Q: What is the target?

A: It is the cyclic di-GMP phosphodiesterase response regulator RpfG from Bacillota, possibly just one domain of it. Every structure and outcome here is a prediction, with no binding measurements behind it.

Q: The binder is a 74-residue minibinder, and these are the starting sequences.

Target: MKKHVEIGYRIAYASGEFAHLADIILYHHEWWNGQGYPQGLKEDEIPLLSRIISILDAFDVMTHQQPYKPAKTINEALHELCLKAGTQFDPTLVPIFIKMMTNKSLSFGNLWCKRD

Binder: SIIALGRILLMAVQLVRARLREFPGRHRRRNERALRFFKRMARLAKPPAARAYRRAGRPEDADASEREVDRLTQ

Predicted structure:
Amino acid sequence: MKKHVEIGYRIAYASGEFAHLADIILYHHEWWNGQGYPQGLKEDEIPLLSRIISILDAFDVMTHQQPYKPAKTINEALHELCLKAGTQFDPTLVPIFIKMMTNKSLSFGNLWCKRD
Amino acid sequence: SIIALGRILLMAVQLVRARLREFPGRHRRRNERALRFFKRMARLAKPPAARAYRRAGRPEDADASEREVDRLTQ
């Protein structure tokens, strides 16, 4: 658990949002297909906030320089999200995120994730 | 970092809004709660994120970040 999660905890503590923050932290490593941790929650068993943060944290990690690996371009990161939609990530959220990040194309976001 | 958290929180606000637009009747109450939560968190993260930008010698980024939080969380 890294510094932005710790800082989020402090902010939620000050606001009285402990239950929401605890769920986000605890379950944001769960995978849509049930192969994540700590409980192996699947699909709608995973809190919505955790499913959202899972995608966004992965995107932020991929697109920013890390000590161990080079940053991906935005398009490379979006492609990775699309490849893992339905396994790691919520398949209803990923197309919406792609539309959001490419400044919109309903067809574009759906094309990436429908993939033929 | 608090700057990364700020970015993530604003993206979360935008994503939940987009979900509400794409699926207006599905899970509406839950999506609205998520939107309120992320807006509140983004507003709470605004001062420390702006301070982090300024300590890094990036005052224009601090100002832009504050304006973007205000715009997306109103």
């Amino acid at each position: 658990m890294k510094k932005h999660v710790e800082i989020g905890y402090r902010i939620a503590y000050a606001s009285g949002e402990f239950a929401h923050l605890a769920d986000i932290i605890l379950y944001h490593h769960e995978w849509w297909n049930g192969q994540g941790y700590p409980q192996g929650l699947k699909e709608d068993e995973i809190p919505l906030l955790s499913r959202i943060i899972s995608i966004l944290d992965a995107f932020d990690v991929m697109t920013h320089q890390q000590p161990y690996k080079p940053a991906k371009t935005i398009n490379e990161a979006l492609h990775e999200l699309c490849l893992k939609a339905g396994t790691q990530f919520d398949p209803t959220l990923v197309p919406i995120f792609i539309k959001m990040m490419t400044n919109k194309s309903l067809s574009f976001g759906n094309l990436w994730c429908k993939r033929d | 970092s608090i700057i990364a958290l700020g970015r993530i929180l604003l993206m979360a606000v935008q994503l939940v809004r987009a979900r509400l637009r794409e699926f207006p009747g599905r899970h509406r109450r839950r999506n609205e709660r998520a939107l309120r939560f992320f807006k509140r968190m983004a507003r709470l993260a605004k001062p420390p994120a702006a301070r982090a930008y300024r300590r890094a010698g990036r005052p224009e980024d601090a100002d832009a970040s504050e304006r973007e939080v205000d715009r997306l969380t109103q």

Where do they meet?

A: On a mostly helical site. The target offers nonpolar side chains such as I11, L49, I52, L56, L93, I96 and F97, along with charged ones such as E17, R51, D60 and K99. The binder meets them with two helices. Each edit is judged against the baseline, meaning the best design so far.

Q: The binder's L44, in helix 2, rests against the target's I11. Assuming the L44I design were built, would it beat the baseline at binding?

A: Most likely yes, and by a wide predicted margin. I44 still meets I11, so the contacts alone don't explain the gain. Isoleucine branches closer to the backbone than leucine, which may suit the space better. L44I enters the baseline.

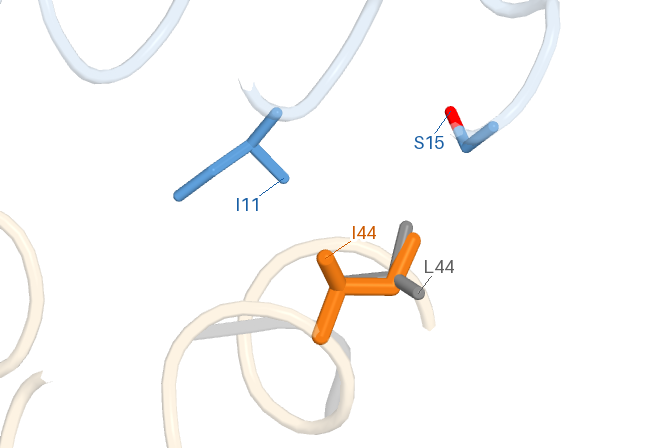
L44I beside the target's I11 and S15, with the old side chain gray, the new one orange and target residues blue. The close-ups each come from a single predicted structure, whose polar contacts are dashed; only those that persist from model to model count as bonds in the text.

Q: The binder's Q14, in helix 1, lies against the target's M100. Would Q14M be preferred for engaging the target?

A: No, neither design is predicted to bind better. The binder shifts its pose, M14 finds no lasting partner, and the binder's E22 leaves the target's L106. The greasier side chain apparently adds nothing, and the baseline stands.

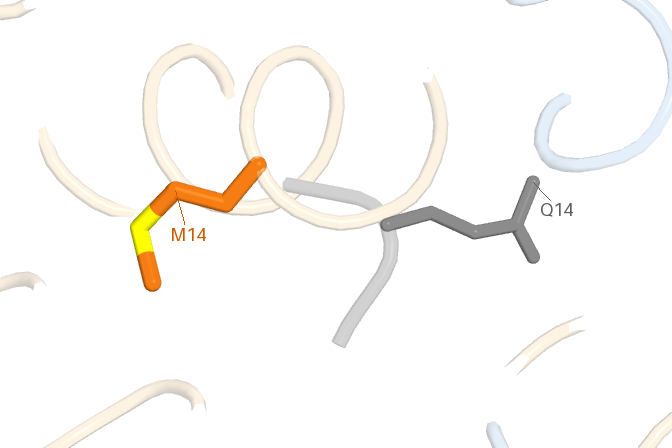
Q14M, with the old binder laid onto the new pose and no target residue near enough to draw.

Q: Back to the binder's I44, which sits against the target's I11. Should I44V be avoided?

A: Yes, predicted binding drops. V44 touches the target's F18 instead of I11. Valine branches like isoleucine but is a carbon shorter, so this spot seems to need isoleucine's reach as well as its shape. I44 stays.

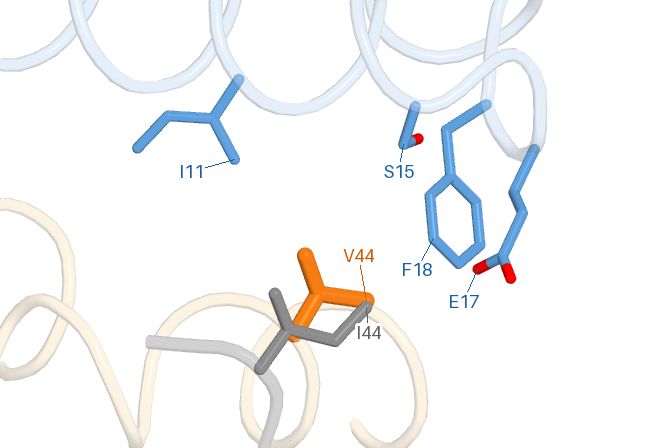
I44V with the target's I11, S15, E17 and F18.

Q: Q14L replaces the binder's glutamine next to the target's M100 with leucine. Is the interaction likely to be reinforced?

A: No, it is predicted to be undermined. The pose moves, L14 has no stable contact, and the binder's E22 loses the target's K99 and L106. Since methionine also moves the pose, glutamine may help seat this helix. The edit is dropped.

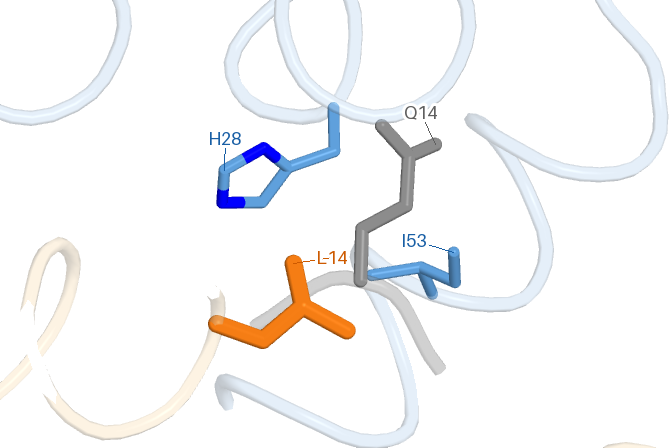
Q14L, with the old binder laid onto the new pose and the target's H28 and I53 drawn.

Q: The binder's A45, in helix 2, only grazes the target's I11. True or false: with A45W, the binder no longer binds as well as the baseline.

A: False, it is predicted to bind better. W45 also just brushes I11 in this model, so the contacts offer little explanation. The large ring may help cover the nonpolar patch next to the binder's I44. The baseline now carries L44I+A45W.

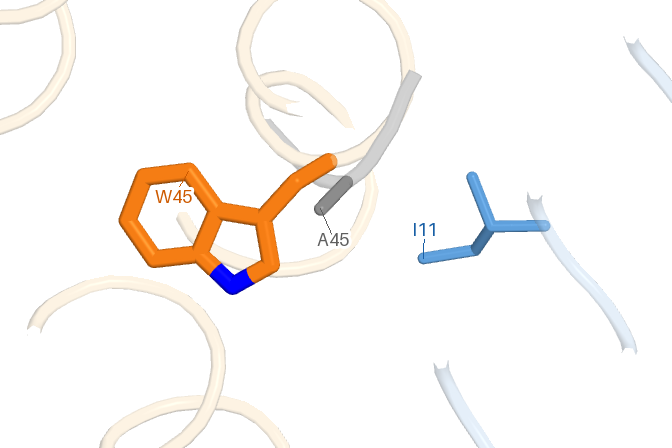
A45W beside the target's I11.

Q: The binder's F38, in helix 2, nestles among the target's L49, I52 and I53. What happens to affinity with F38L?

A: Predicted affinity falls sharply. L38 reaches only L49. The binder's L15, A34 and F37 pick up the target's I52, L49 and L21 respectively, while its R30 loses L48. In this design, those adjustments apparently cannot replace the ring, so F38 stays.

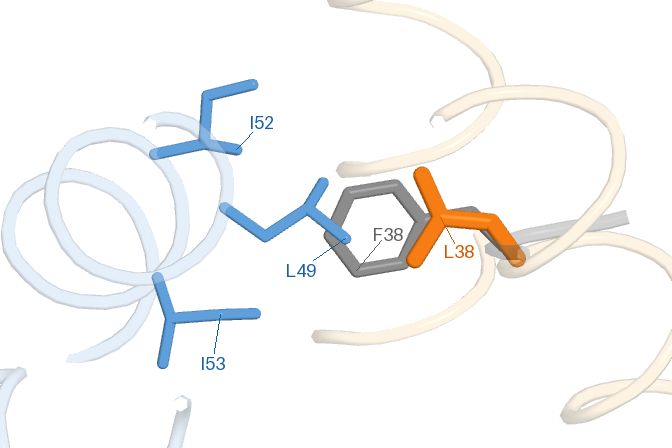
F38L with the target's L49, I52 and I53.

Q: The binder's A4, in helix 1, is just within reach of the target's D60. If the A4R design were built, would it outdo the baseline?

A: Probably not; they are predicted to be even. R4 forms salt bridges with the target's D57 and D60, while the binder's I8 loses the target's H4. Charged groups give up favorable contact with water when they pair, which may cancel the benefit. A4 is kept.

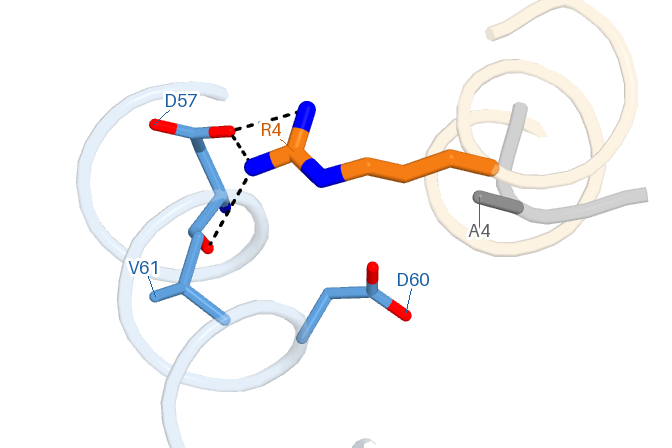
A4R with the target's D57, D60 and V61.

Q: With W45 now in place, the binder's Q14 still lies against the target's M100. Would Q14L be preferred here?

A: No, the baseline is predicted to bind far better. This time L14 keeps the M100 contact. The binder's L15 gains the target's I52, and its I8 loses H4, but these changes hardly explain so large a drop. Leucine fares poorly on both baselines, and Q14 remains.

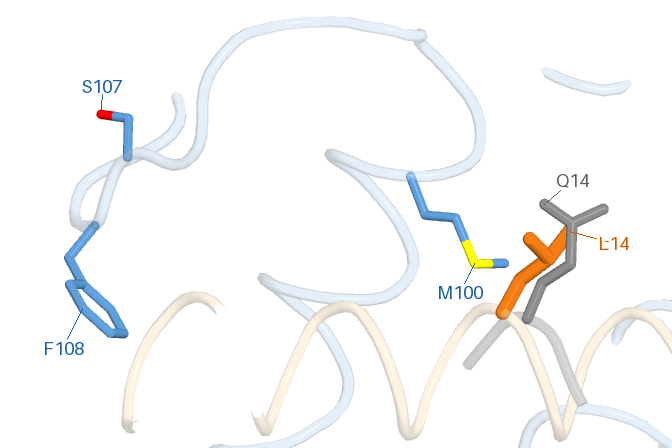
Q14L with the target's M100, S107 and F108.

Q: The binder's A52, in helix 2, has no regular partner on the target. Should A52E be avoided?

A: Not necessarily; it is predicted to be neutral. E52 makes no lasting contact either, so the added charge probably just sits in water. The baseline is unchanged.

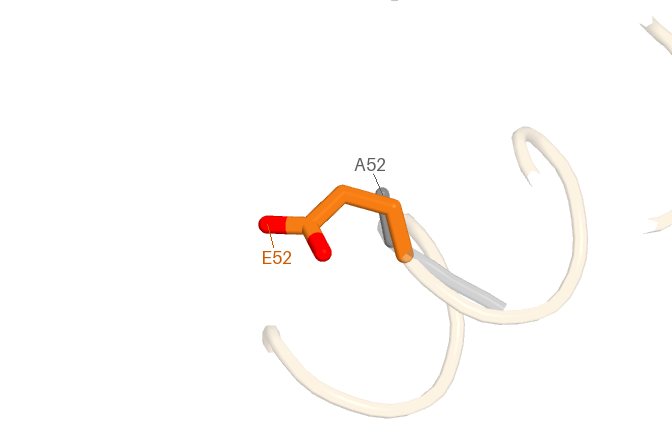
A52E, with no target residue near enough to draw.

Q: The binder's L15, in helix 1, presses against the target's I96 and F97. Is L15R likely to strengthen the interaction?

A: No, it is predicted to weaken it severely. The complex cannot be modelled with confidence, so there are no new contacts to trust. Arginine probably forces a long, charged side chain into a nonpolar hollow. The edit is discarded.

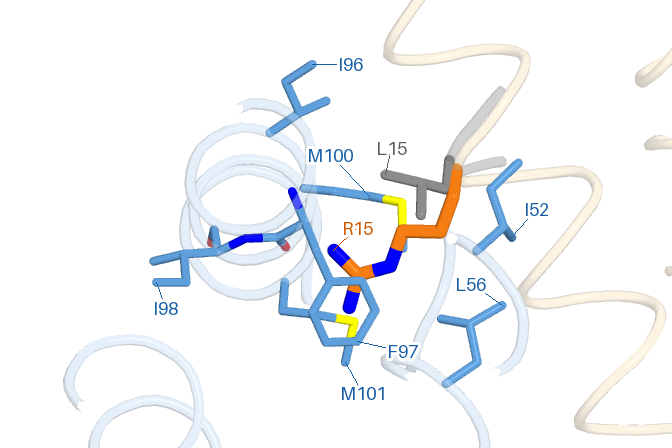
L15R laid onto the earlier design's pose, with target residues including I52, L56, I96 and F97.

Q: L15E puts the opposite charge in place of that same leucine against the target's I96 and F97. True or false: the binder no longer binds as well.

A: True, it is predicted to bind far less well, and again no reliable pose emerges. With both charges faring so badly, the likely problem is burying any charge here while giving up leucine's nonpolar fit. L15 stays.

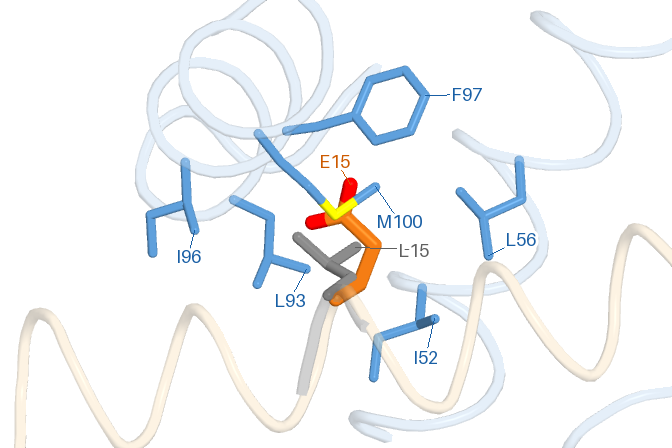
L15E laid onto the earlier design's pose, with target residues including L56, L93, I96 and F97.

Q: The binder's R19, in helix 1, leans on the target's L93 and I96, hydrogen-bonds to T92 and sits near R51. What does R19L do to affinity?

A: Predicted affinity rises. L19 touches L93, while the binder's L15, E22 and F23 gain the target's I52, I96 and T92 respectively. Removing a positive charge near R51 and letting the neighbors settle in probably outweighs the lost hydrogen bond. The baseline becomes L44I+A45W+R19L.

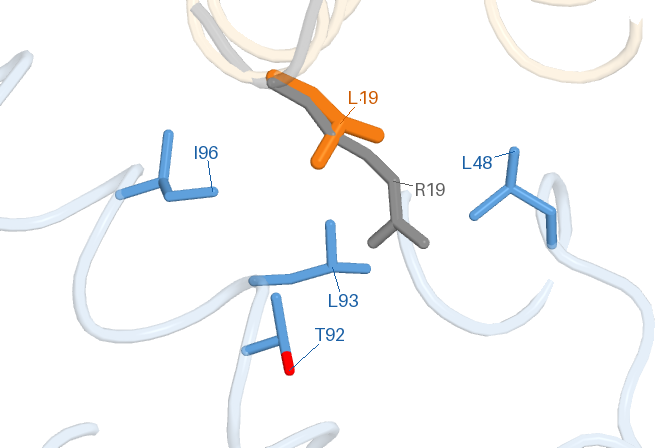
R19L with the target's L48, T92, L93 and I96.

Q: The binder's S1, in the loop at its start, skims the target's H4 and I7. Would the S1D design beat the baseline if built?

A: Probably not; the predictions put them level. D1 holds no target contact. The binder's L5, R40 and M41 also slip from the target's I7, S15 and G8 respectively, with no evident cost. S1 is retained.

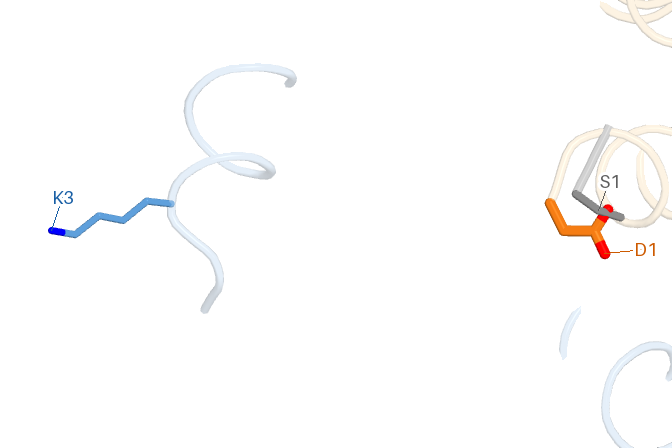
S1D near the target's K3.

Q: The binder's A18, in helix 1, lightly touches the target's I96. Would A18G be the preferred design?

A: No, neither has a predicted edge. G18 remains at the fringe of I96, and the binder's M11, L19 and E22 gain the target's M100, I96 and L106 respectively. Those gains may offset glycine's tendency to loosen a helix. A18 stays.

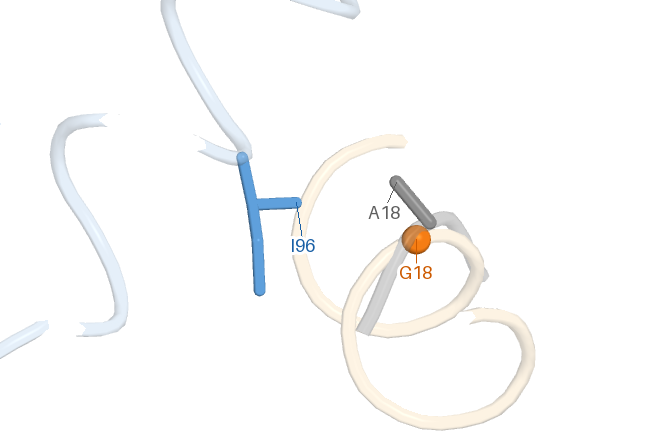
A18G beside the target's I96.

Q: Now that the baseline includes L19, the binder's F38 still contacts the target's L49, I52 and I53. Should F38L be avoided here?

A: Not necessarily; this time it is predicted to be neutral. L38 again reaches only L49, and the binder's A34 and F37 again gain the target's L49 and L21. Its R40 and M41 lose S15 and G8. The baselines differ only by R19L, so that edit may make the ring less essential, though the contacts don't show how. F38 is kept.

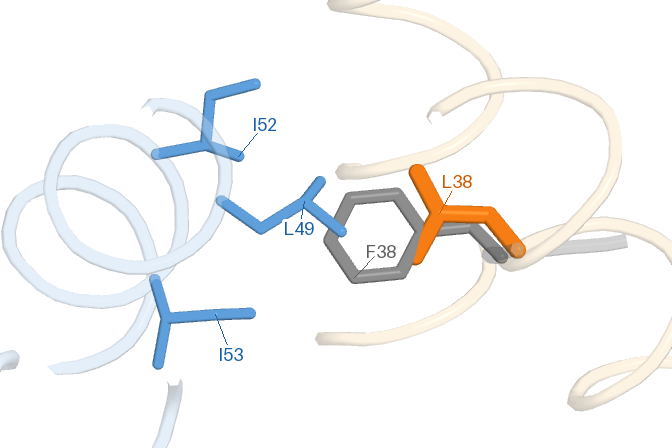
F38L on the baseline carrying L19, with the target's L49, I52 and I53.

Q: The binder's E22, in helix 1, rests on the target's I96 and forms a salt bridge with K99. Is E22A likely to reinforce the interaction?

A: No, the prediction leaves it much as it is. A22 only grazes I96 and cannot pair with K99. The binder's R40 also loses its hydrogen bond to the backbone of the target's S15, and its M41 leaves G8. The salt bridge seems to contribute little, and the baseline stands.

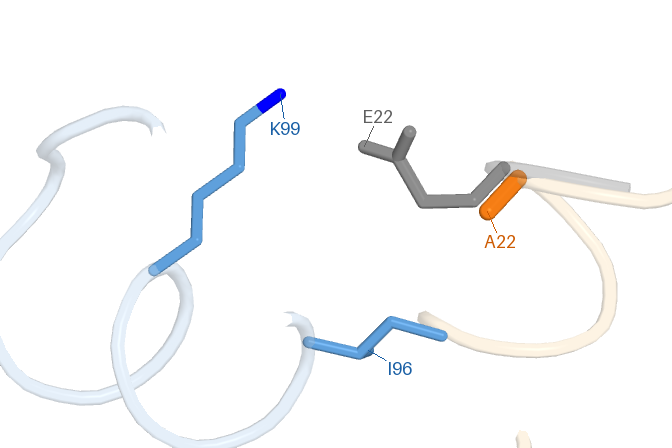
E22A with the target's I96 and K99.

Q: S1V changes the binder's first residue, which skims the target's H4 and I7, to valine. True or false: the binder no longer binds as well as the baseline.

A: True, predicted binding is weaker. V1 finds no lasting partner, and the binder's R40 and M41 lose the target's S15 and G8. Similar losses accompany the neutral S1D, so they don't explain the drop. An exposed chain end may simply suit a polar residue better. S1 stays.

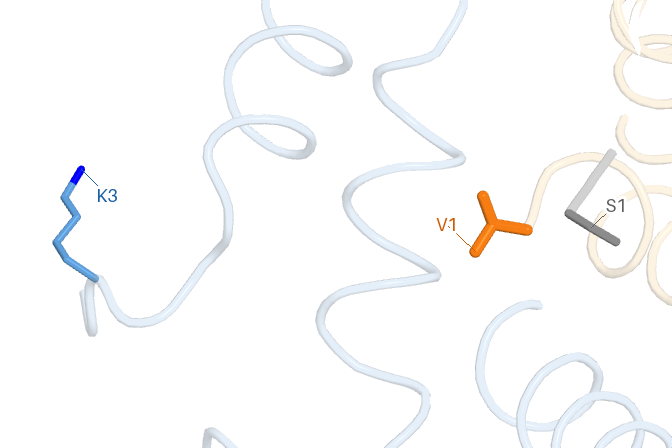
S1V near the target's K3.

Q: The binder's M41, in helix 2, lies across the target's G8, I11 and A12. How does affinity respond to M41L?

A: Predicted affinity holds steady. L41 keeps none of those contacts reliably, and the binder's L5 and R40 lose the target's I7 and S15. The contacts don't reveal why this costs so little. M41 is retained.

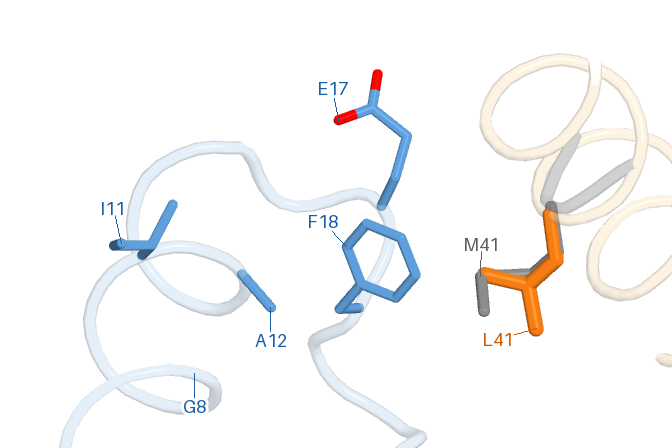
M41L with the target's G8, I11, A12, E17 and F18.

Q: Which design is best overall?

A: The one with R19L+L44I+A45W. It is predicted to bind far better than the starting design, through a confidently modelled interface in which the binder's I44 and W45 both rest against the target's I11.

Final binder: SIIALGRILLMAVQLVRALLREFPGRHRRRNERALRFFKRMARIWKPPAARAYRRAGRPEDADASEREVDRLTQ

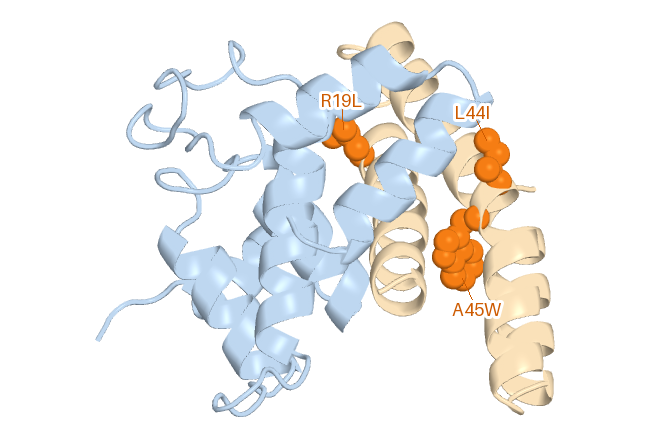
The whole final complex, with the target pale blue, the binder pale orange and the side chains that differ from the start as orange spheres.

Q: What does this target want from a binder?

A: The predictions favor well-fitted nonpolar side chains on both helices. On helix 1, that means leucine at 15 against the target's I52, I96 and F97, and leucine rather than arginine at 19, near L93 and R51. On helix 2, it means isoleucine at 44 and tryptophan at 45, both by the target's I11. Phenylalanine is the safer choice at 38, although leucine matches it once L19 is present.

The binder's I8 and M11 cover the target's L56, its F37 meets I24 and L49, and its R7 pairs with D60, but no edit tests those positions. Adding a salt bridge at 4 or removing one at 22 makes little predicted difference.

The predictions argue against either charge at 15, leucine in place of glutamine at 14, and valine at 44 or 1. Nonpolar character appears to pay only where the side chain fits.